The target is a bacterial four helix bundle protein.

Target sequence: MIDDLKNRTKAFAVRIVSLHNSLREKNSAQVIAIQVLKSGTSVGAHCAEASRAKSRADFLNKIVGASQELEETLYWMDLLVEAKLIKESRLELLRKEADELMAILTAIAKNTKARGMK

Starting nanobody, numbered sequentially along the chain: QVQLQESGGGLVQPGGSLRLSCAASGRIDSSYAASWFRQAPGKEREFVAVAILSDGRTFYADSVQGRFTVSRDDAKNTVYLQMNSLKPEDTAVYYCAIRPFRSIDRDGVYWGQGTQVTVSA

Structure prediction before any mutation:
Amino acid sequence: MIDDLKNRTKAFAVRIVSLHNSLREKNSAQVIAIQVLKSGTSVGAHCAEASRAKSRADFLNKIVGASQELEETLYWMDLLVEAKLIKESRLELLRKEADELMAILTAIAKNTKARGMK
Amino acid sequence: QVQLQESGGGLVQPGGSLRLSCAASGRIDSSYAASWFRQAPGKEREFVAVAILSDGRTFYADSVQGRFTVSRDDAKNTVYLQMNSLKPEDTAVYYCAIRPFRSIDRDGVYWGQGTQVTVSA
Repeated sequence: MIDDLKNRTKAFAVRIVSLHNSLREKNSAQVIAIQVLKSGTSVGAHCAEASRAKSRADFLNKIVGASQELEETLYWMDLLVEAKLIKESRLELLRKEADELMAILTAIAKNTKARGMK
Repeated sequence: QVQLQESGGGLVQPGGSLRLSCAASGRIDSSYAASWFRQAPGKEREFVAVAILSDGRTFYADSVQGRFTVSRDDAKNTVYLQMNSLKPEDTAVYYCAIRPFRSIDRDGVYWGQGTQVTVSA
């Protein structure tokens, strides 16, 4: 699970970089594009840190952090559409992957808590 | 359920100032971000500004950077857009929106109805 998550979040980060680069030619809200890049690539960074966690508490903290970065990424993607910088249809597959990753991260956090961290 | 109402729009001369308000009927907490958009006649809606309520980060479109400032009054449950050095190209209907930010319990987007800003000589 964690190795598959690391690979998927890395692939997601690559797609976020591609999205950011496609927006460089639109000057009206460059600040949003920069924020998508930062938060979207941080998801994978948090998952990589989780794979090296020193404790279950540290692991859970990193997974929650990844979830928070992913939620922020979804926020910035919504702003891109609302600001008319990209059509919703062009984000459909990326948003679908983000939703699946969010479900995985949520399940990992719940399972980690259930294993006796109560 | 949050309902939003913008106010503070009006007619102003170039170089003038206005302060827009976005009052929320329900509580908005730090899990949200507040944003401003505008739409001029015959043009697409565009981003103006956003404030991240949890950490105070603010971001602005290049066209308004240095002239517009977003702020919040927690006691009044209101977000403001201070617009200085107004130009005719700032003429538009301005909308506020409230949306979850870094929240595991996501709510939907809340939009105001808009307030008209007209900048003319």

All structures here are computed rather than measured, as is every verdict on whether a mutation strengthens, weakens or maintains binding.

The first mutant, P100N/R106S in the nanobody's CDR3, comes out far behind the starting design in the prediction. Originally, P100 grazes the target's Y75, while R106 lies against the target's E71 and forms a salt bridge with it. The mutant cannot be placed reliably on the target. Losing the charge, the proline's rigidity or both could be responsible.

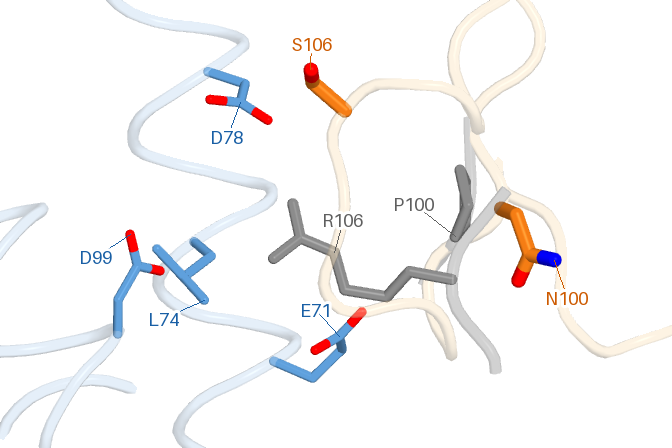
P100N/R106S laid onto the earlier pose, with old side chains in gray, new ones in orange and target residues E71, L74, D78 and D99 in blue. Throughout, dashed lines are the polar contacts of just the one model drawn; the description keeps to bonds found in a majority of the models.

R102W, also in CDR3, leaves predicted affinity about the same. The arginine forms salt bridges with target E69 and E72. Tryptophan gives these up, keeps a contact with target Q68 and adds one with E71, which also gains a hydrogen bond to the backbone of binder I104. The trade appears even, and the starting design remains the incumbent.

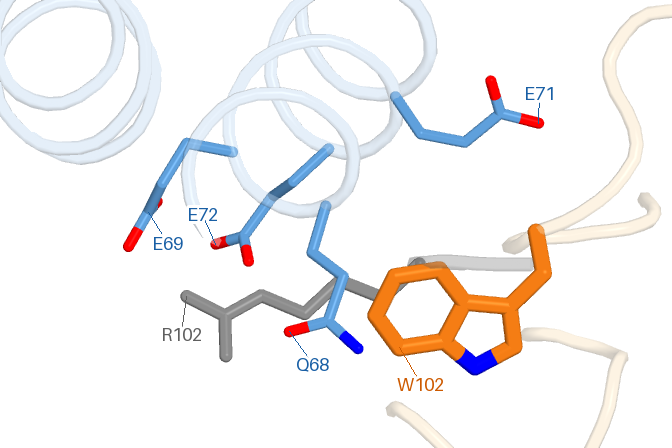
R102W beside target Q68, E69, E71 and E72.

With V50A in CDR2, predicted affinity increases. Valine rests against target W76, whereas alanine only brushes Y75, and binder R106 picks up a contact with target L74. A smaller side chain may let the nanobody settle more comfortably around these two bulky aromatic rings. V50A is carried forward.

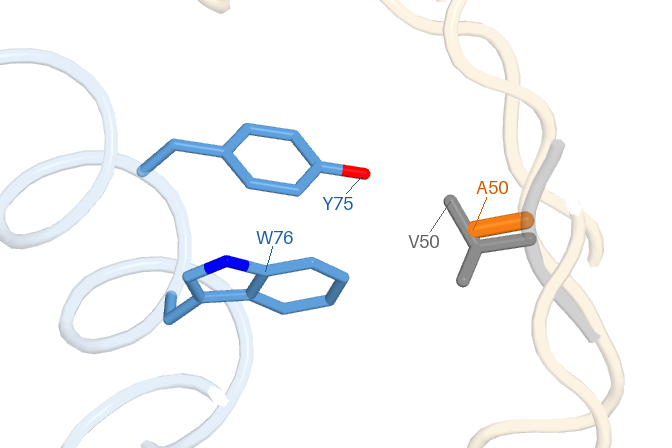
V50A next to target Y75 and W76.

The CDR3 mutant F101H/R102N ties with the incumbent in silico. Position 101 exchanges packing against target E72 and Y75 for a hydrogen bond to E71, and position 102 loses its Q68 contact and E72 salt bridge. Binder R99 also loses its bridge to target E82, but binder Y32 now meets E71 and Y75, which may compensate. Neither mutation is kept.

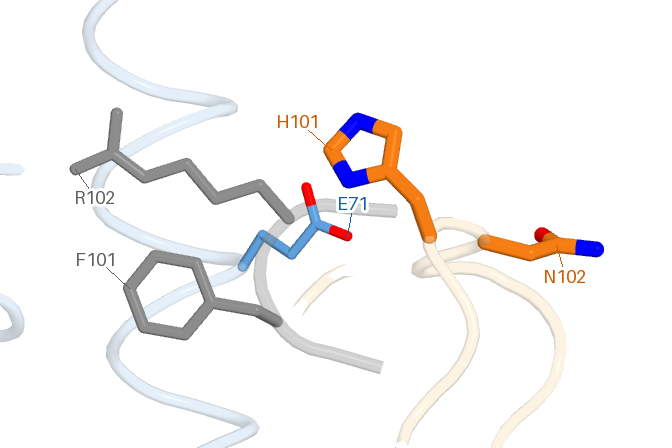
F101H/R102N near target E71, with the old binder laid onto the new pose.

Combining S35V in CDR1 with P100L in CDR3 sharply decreases predicted affinity. Both original residues make only glancing contact with target Y75, and the mutant has no dependable pose, so the contacts explain little. Branched valine might crowd position 35, or leucine might reshape the loop.

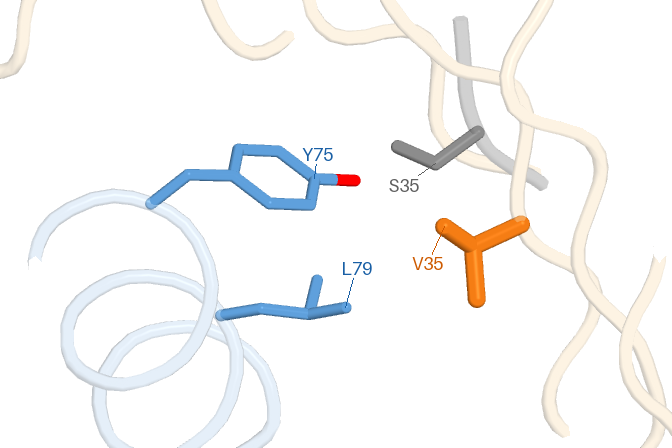
S35V with target Y75 and L79.

L53F/V109S outperforms the incumbent in silico. In CDR3, V109 hardly reaches target E82, but serine hydrogen bonds to it through both backbone and side chain, as suits a small polar residue facing a carboxylate. The binder's framework E44 also gains packing and a hydrogen bond with target S28. Position 53 in CDR2 has no consistent contact before or after, so serine offers the more visible explanation, though its effect is not isolated. Both mutations are kept.

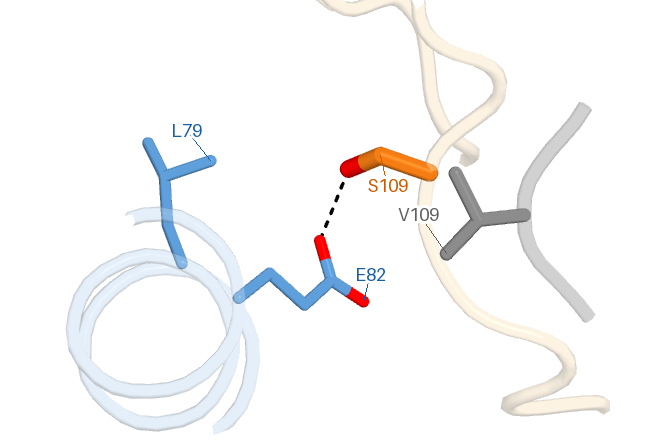
V109S beside target L79 and E82.

Reversing a CDR3 charge with R106E makes no real difference to predicted affinity. In the incumbent, R106 forms a salt bridge with target D78 but also sits near the positive target R95. Glutamate makes no lasting contact, while binder I104 gains one with target M102. Removing an attraction and a repulsion together may roughly cancel out. The incumbent stays.

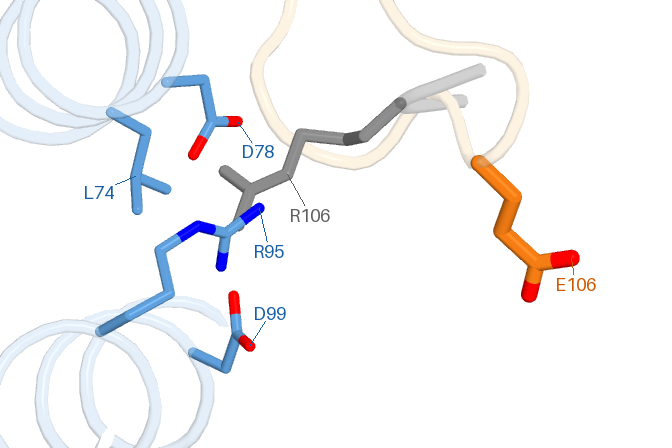
R106E among target L74, D78, R95 and D99.

R57G in CDR2 underperforms by a wide margin in silico. The arginine's salt bridge to target E72 disappears, and glycine offers nothing in its place. Framework contacts go too, between binder F37 and target I32 and between binder E44 and target S28. This suggests that R57 helps hold the whole nanobody in position, and the arginine is retained.

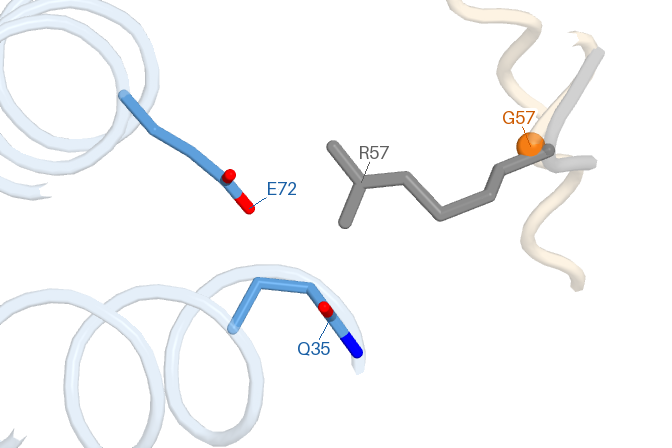
R57G with target Q35 and E72.

A50V/F101P, which restores the CDR2 valine and puts a proline in CDR3, lands far behind in the prediction. Valine presses against target Y75, W76 and L79, while position 101 leaves E72 and Y75 for E71. The nanobody shifts: its E44 loses bonds to target K26 and S28, and its R45 gains a hydrogen bond to the backbone of target E82 but approaches the like-charged K84. The extra contacts at 50 may reflect crowding, consistent with V50A, although the proline could also be at fault.

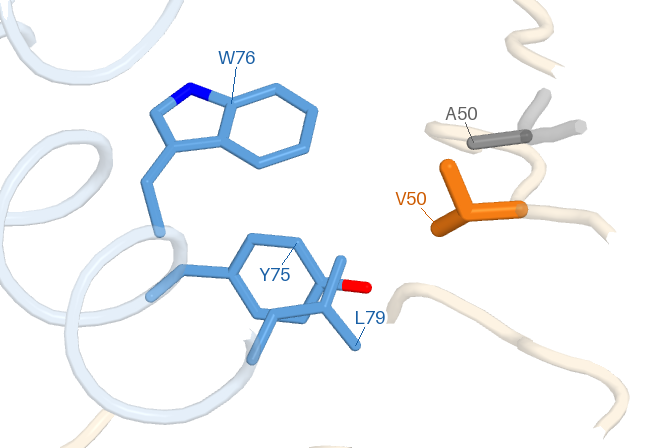
A50V beside target Y75, W76 and L79.

Predicted affinity increases with the CDR3 pair R99N/P100F. Asparagine keeps the arginine's contact with target Y75 but drops its salt bridges to D78 and E82, and F100 merely skims target E71. Elsewhere, binder Y32 gains packing against E71 and Y75 as binder F101 leaves E72 and Y75, and binder E44 reaches target L85. The benefit may come from this rearrangement, though neither mutation can claim it alone. Both join the incumbent.

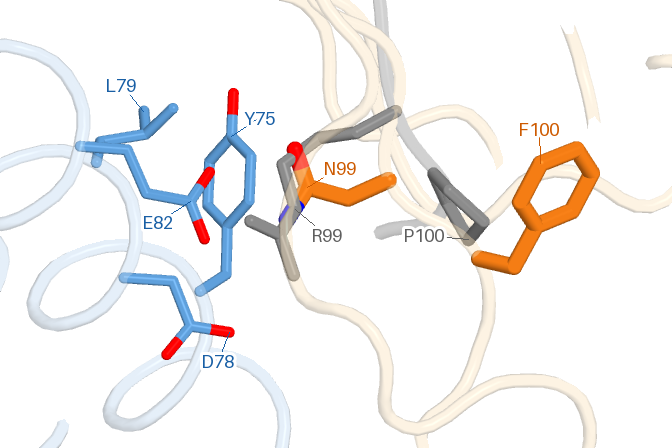
R99N/P100F with target Y75, D78, L79 and E82.

Y32G/S109Y, spanning CDR1 and CDR3, brings a steep decrease in predicted affinity. In the incumbent, Y32 lies against target E71, E72 and Y75, and S109 hydrogen bonds to target E82. No convincing complex emerges for the mutant. Glycine removes a ring from one site while tyrosine forces one into the other, and either could be disruptive.

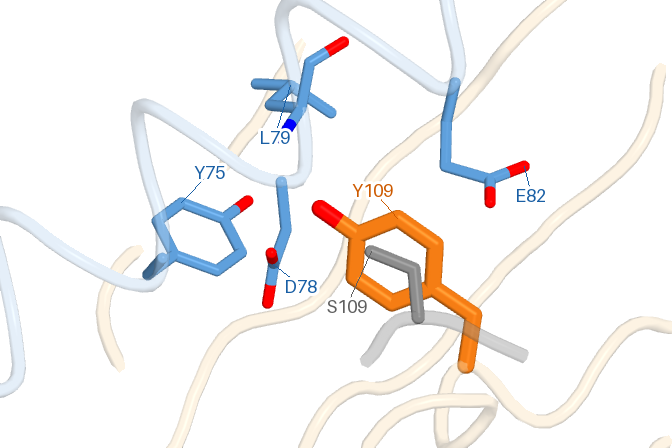
S109Y near target Y75, D78, L79 and E82.

G108H in CDR3 comes out level in the prediction. Glycine lightly touches target D78 and E82, and histidine does little more than brush D78. Binder S103 gains a hydrogen bond to target E71, while binder R106 loses a salt bridge to target D99 and binder S109 loses its backbone bond to E82. The changes seem to balance, and the glycine stays.

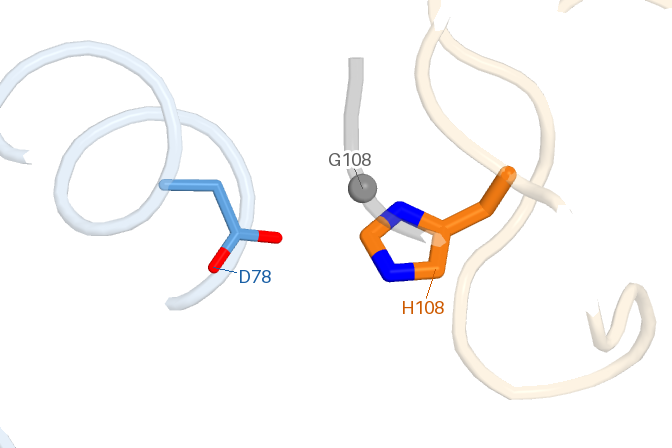
G108H beside target D78, with the old binder laid onto the new pose.

F100Y adds just a hydroxyl to CDR3, and it heavily underperforms in silico. Neither ring makes much contact, with phenylalanine grazing target E71 and tyrosine grazing Y75. However, binder Y32 loses its packing against E71 and Y75, binder F101 returns to target E72 and Y75, and binder R45 leaves target A83. This undoes much of the rearrangement seen with R99N/P100F, suggesting that position 100 acts by organizing its neighbors.

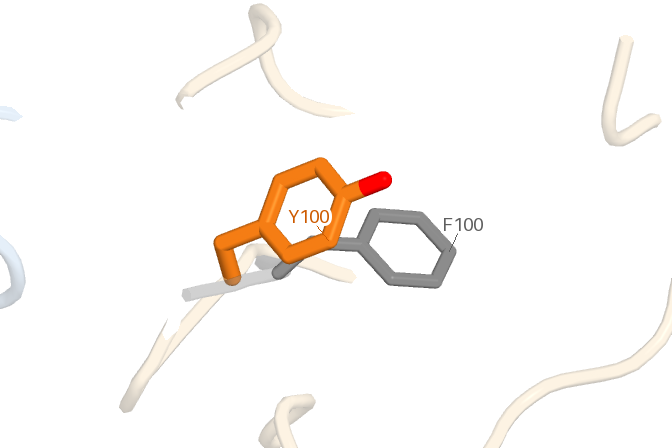
F100Y, with no target residue close enough to be drawn.

Predicted affinity falls steeply with F59G in CDR2. The phenylalanine sits against target Q35 and W76, and without it the nanobody has no well-defined pose. The likely reason is that its ring covers part of the tryptophan's broad nonpolar surface, which glycine cannot do.

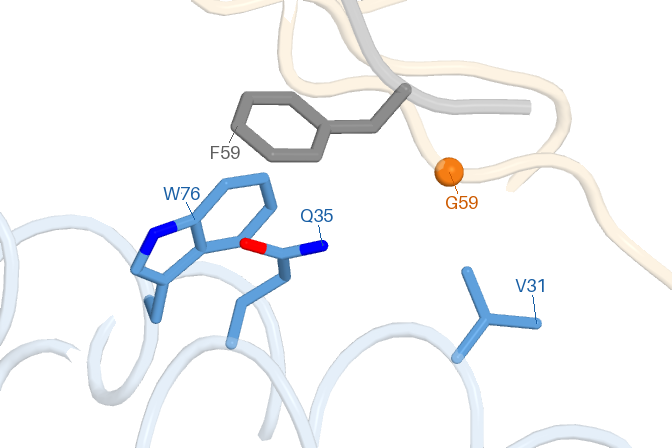
F59G with target V31, Q35 and W76.

Another CDR2 mutant, I52G/R57Y, finishes far behind the incumbent in the prediction. Both original residues engage target E72, I52 by packing and R57 through a salt bridge. The mutant's placement is too uncertain to read contacts from. Losing the positive charge would fit the R57G result, but removing the isoleucine may contribute as well.

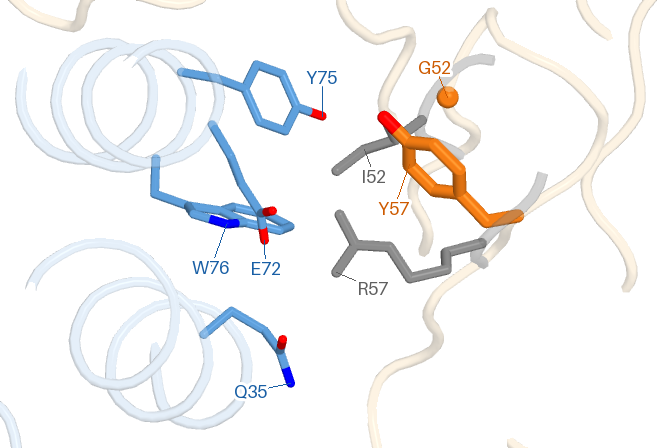
I52G/R57Y laid onto the earlier pose, near target Q35, E72, Y75 and W76.

A34E/F59D puts acidic residues into CDR1 and CDR2 and greatly decreases predicted affinity. A34 has only marginal contact with target Y75, whereas F59 covers target Q35 and W76. No reliable pose is found for the mutant. Aspartate is a poor substitute for an aromatic ring, and added negative charge probably suits this already acidic face of the target badly.

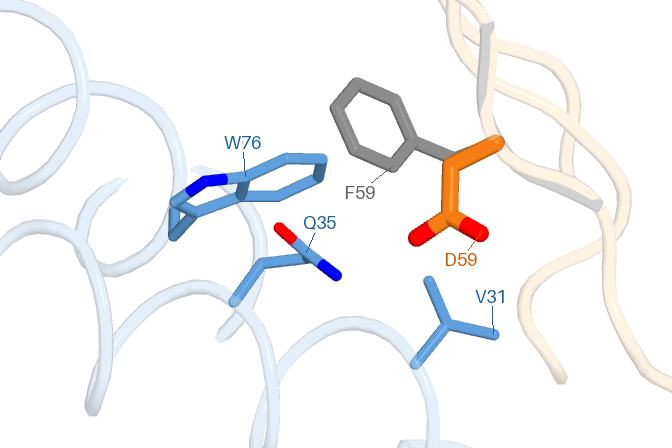
F59D laid onto the earlier pose, beside target V31, Q35 and W76.

S35D/F101Y, in CDR1 and CDR3, strongly underperforms in silico. Locally it looks attractive: D35 hydrogen bonds to target Y75 and packs against L79, both of which serine only skimmed, and Y101 trades contact with target E71 for packing against E72 and Y75 and a hydrogen bond to E72. But the nanobody moves, pulling its Y32 off E71 and Y75 and its R45 off target A83. The same losses accompany F100Y, and they may outweigh the new bonds.

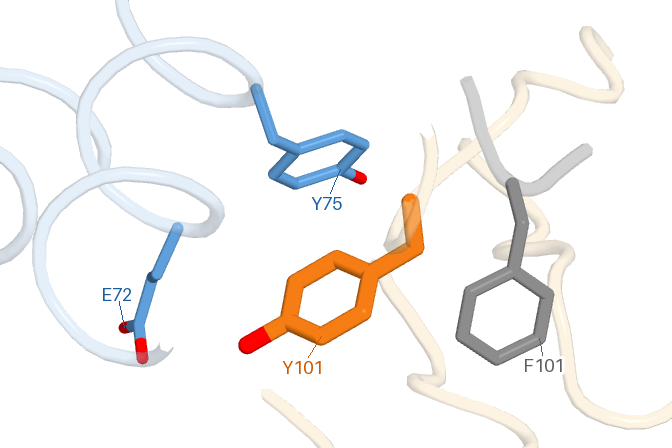
F101Y with target E72 and Y75, the old binder laid onto the new pose.

With Y32F/S109D, predicted affinity drops a long way. The incumbent uses Y32 to contact target E71, E72 and Y75, and S109 to bond with target E82, while the mutant yields no trustworthy pose. Aspartate would put a negative charge next to E82, making repulsion a plausible cause, though the missing tyrosine hydroxyl cannot be ruled out.

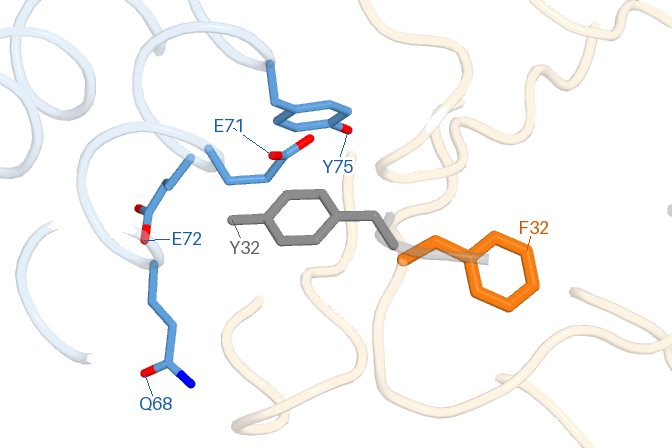
Y32F near target Q68, E71, E72 and Y75.

Y32N/R57T, in CDR1 and CDR2, comes out far behind in the prediction. It removes both the ring that lies against target E71, E72 and Y75 and the charge that pairs with E72, and no clear binding arrangement remains. Short, neutral side chains probably cannot fill these roles, although their separate costs are unknown.

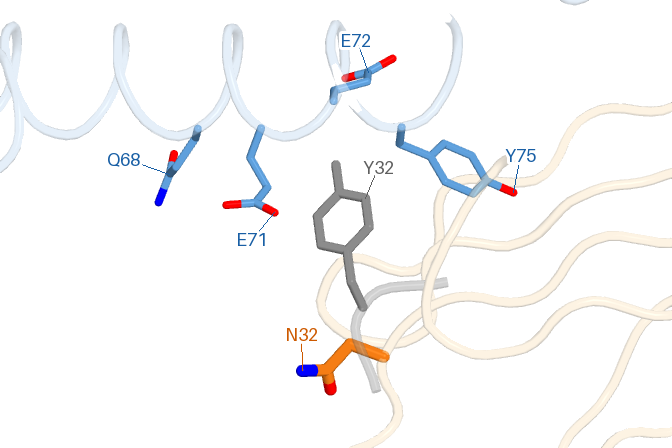
Y32N laid onto the earlier pose, with target Q68, E71, E72 and Y75.

The best design overall carries V50A/L53F/R99N/P100F/V109S. It far outperforms the starting nanobody in silico, and its interface is predicted with confidence.

Final sequence: QVQLQESGGGLVQPGGSLRLSCAASGRIDSSYAASWFRQAPGKEREFVAAAIFSDGRTFYADSVQGRFTVSRDDAKNTVYLQMNSLKPEDTAVYYCAINFFRSIDRDGSYWGQGTQVTVSA

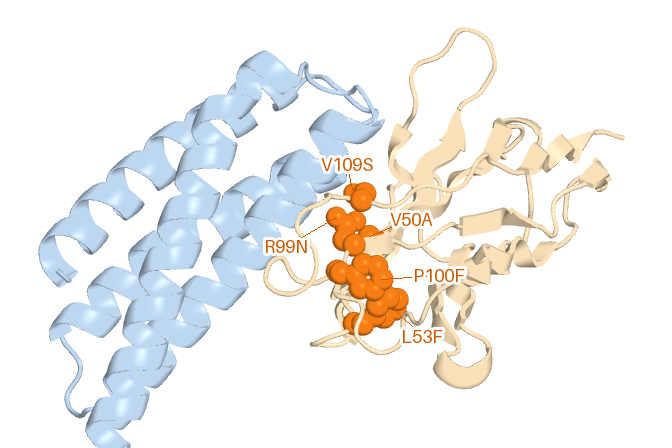
The whole final complex, with the target in pale blue, the binder in pale orange and side chains that differ from the start as orange spheres.

Against this target, the predictions favor a binder that fits around the helix bearing Y75 and W76 and supplies partners for the nearby acids. On the binder, that means an aromatic F59 against target Q35 and W76, a small alanine at 50, and a positive R57 paired with target E72, with I52 packing alongside. They also favor keeping binder Y32 against target E71, E72 and Y75, and a small hydrogen-bonding serine at 109 facing target E82, although both positions are only ever changed alongside others.

In CDR3, the favored combination is N99 with F100, which seems to work indirectly. The framework contributes to the modelled interface too: binder F37 and F47 cover a nonpolar patch around target I32, binder E44 bonds to target K26 and S28, and binder W111 engages target E82 and A83. The salt bridges from binder R102 and R106 appear negotiable, since each arginine could be replaced at little predicted cost in the designs where that was tried.

The predictions argue against stripping the side chain from binder position 57 or 59, enlarging 50, or adding a hydroxyl to F100. Double mutants that place an acid at 34, 35, 59 or 109 also fare poorly. New local contacts are not enough to raise predicted affinity when they come with a shift that pulls Y32 or the framework away from their partners on the target.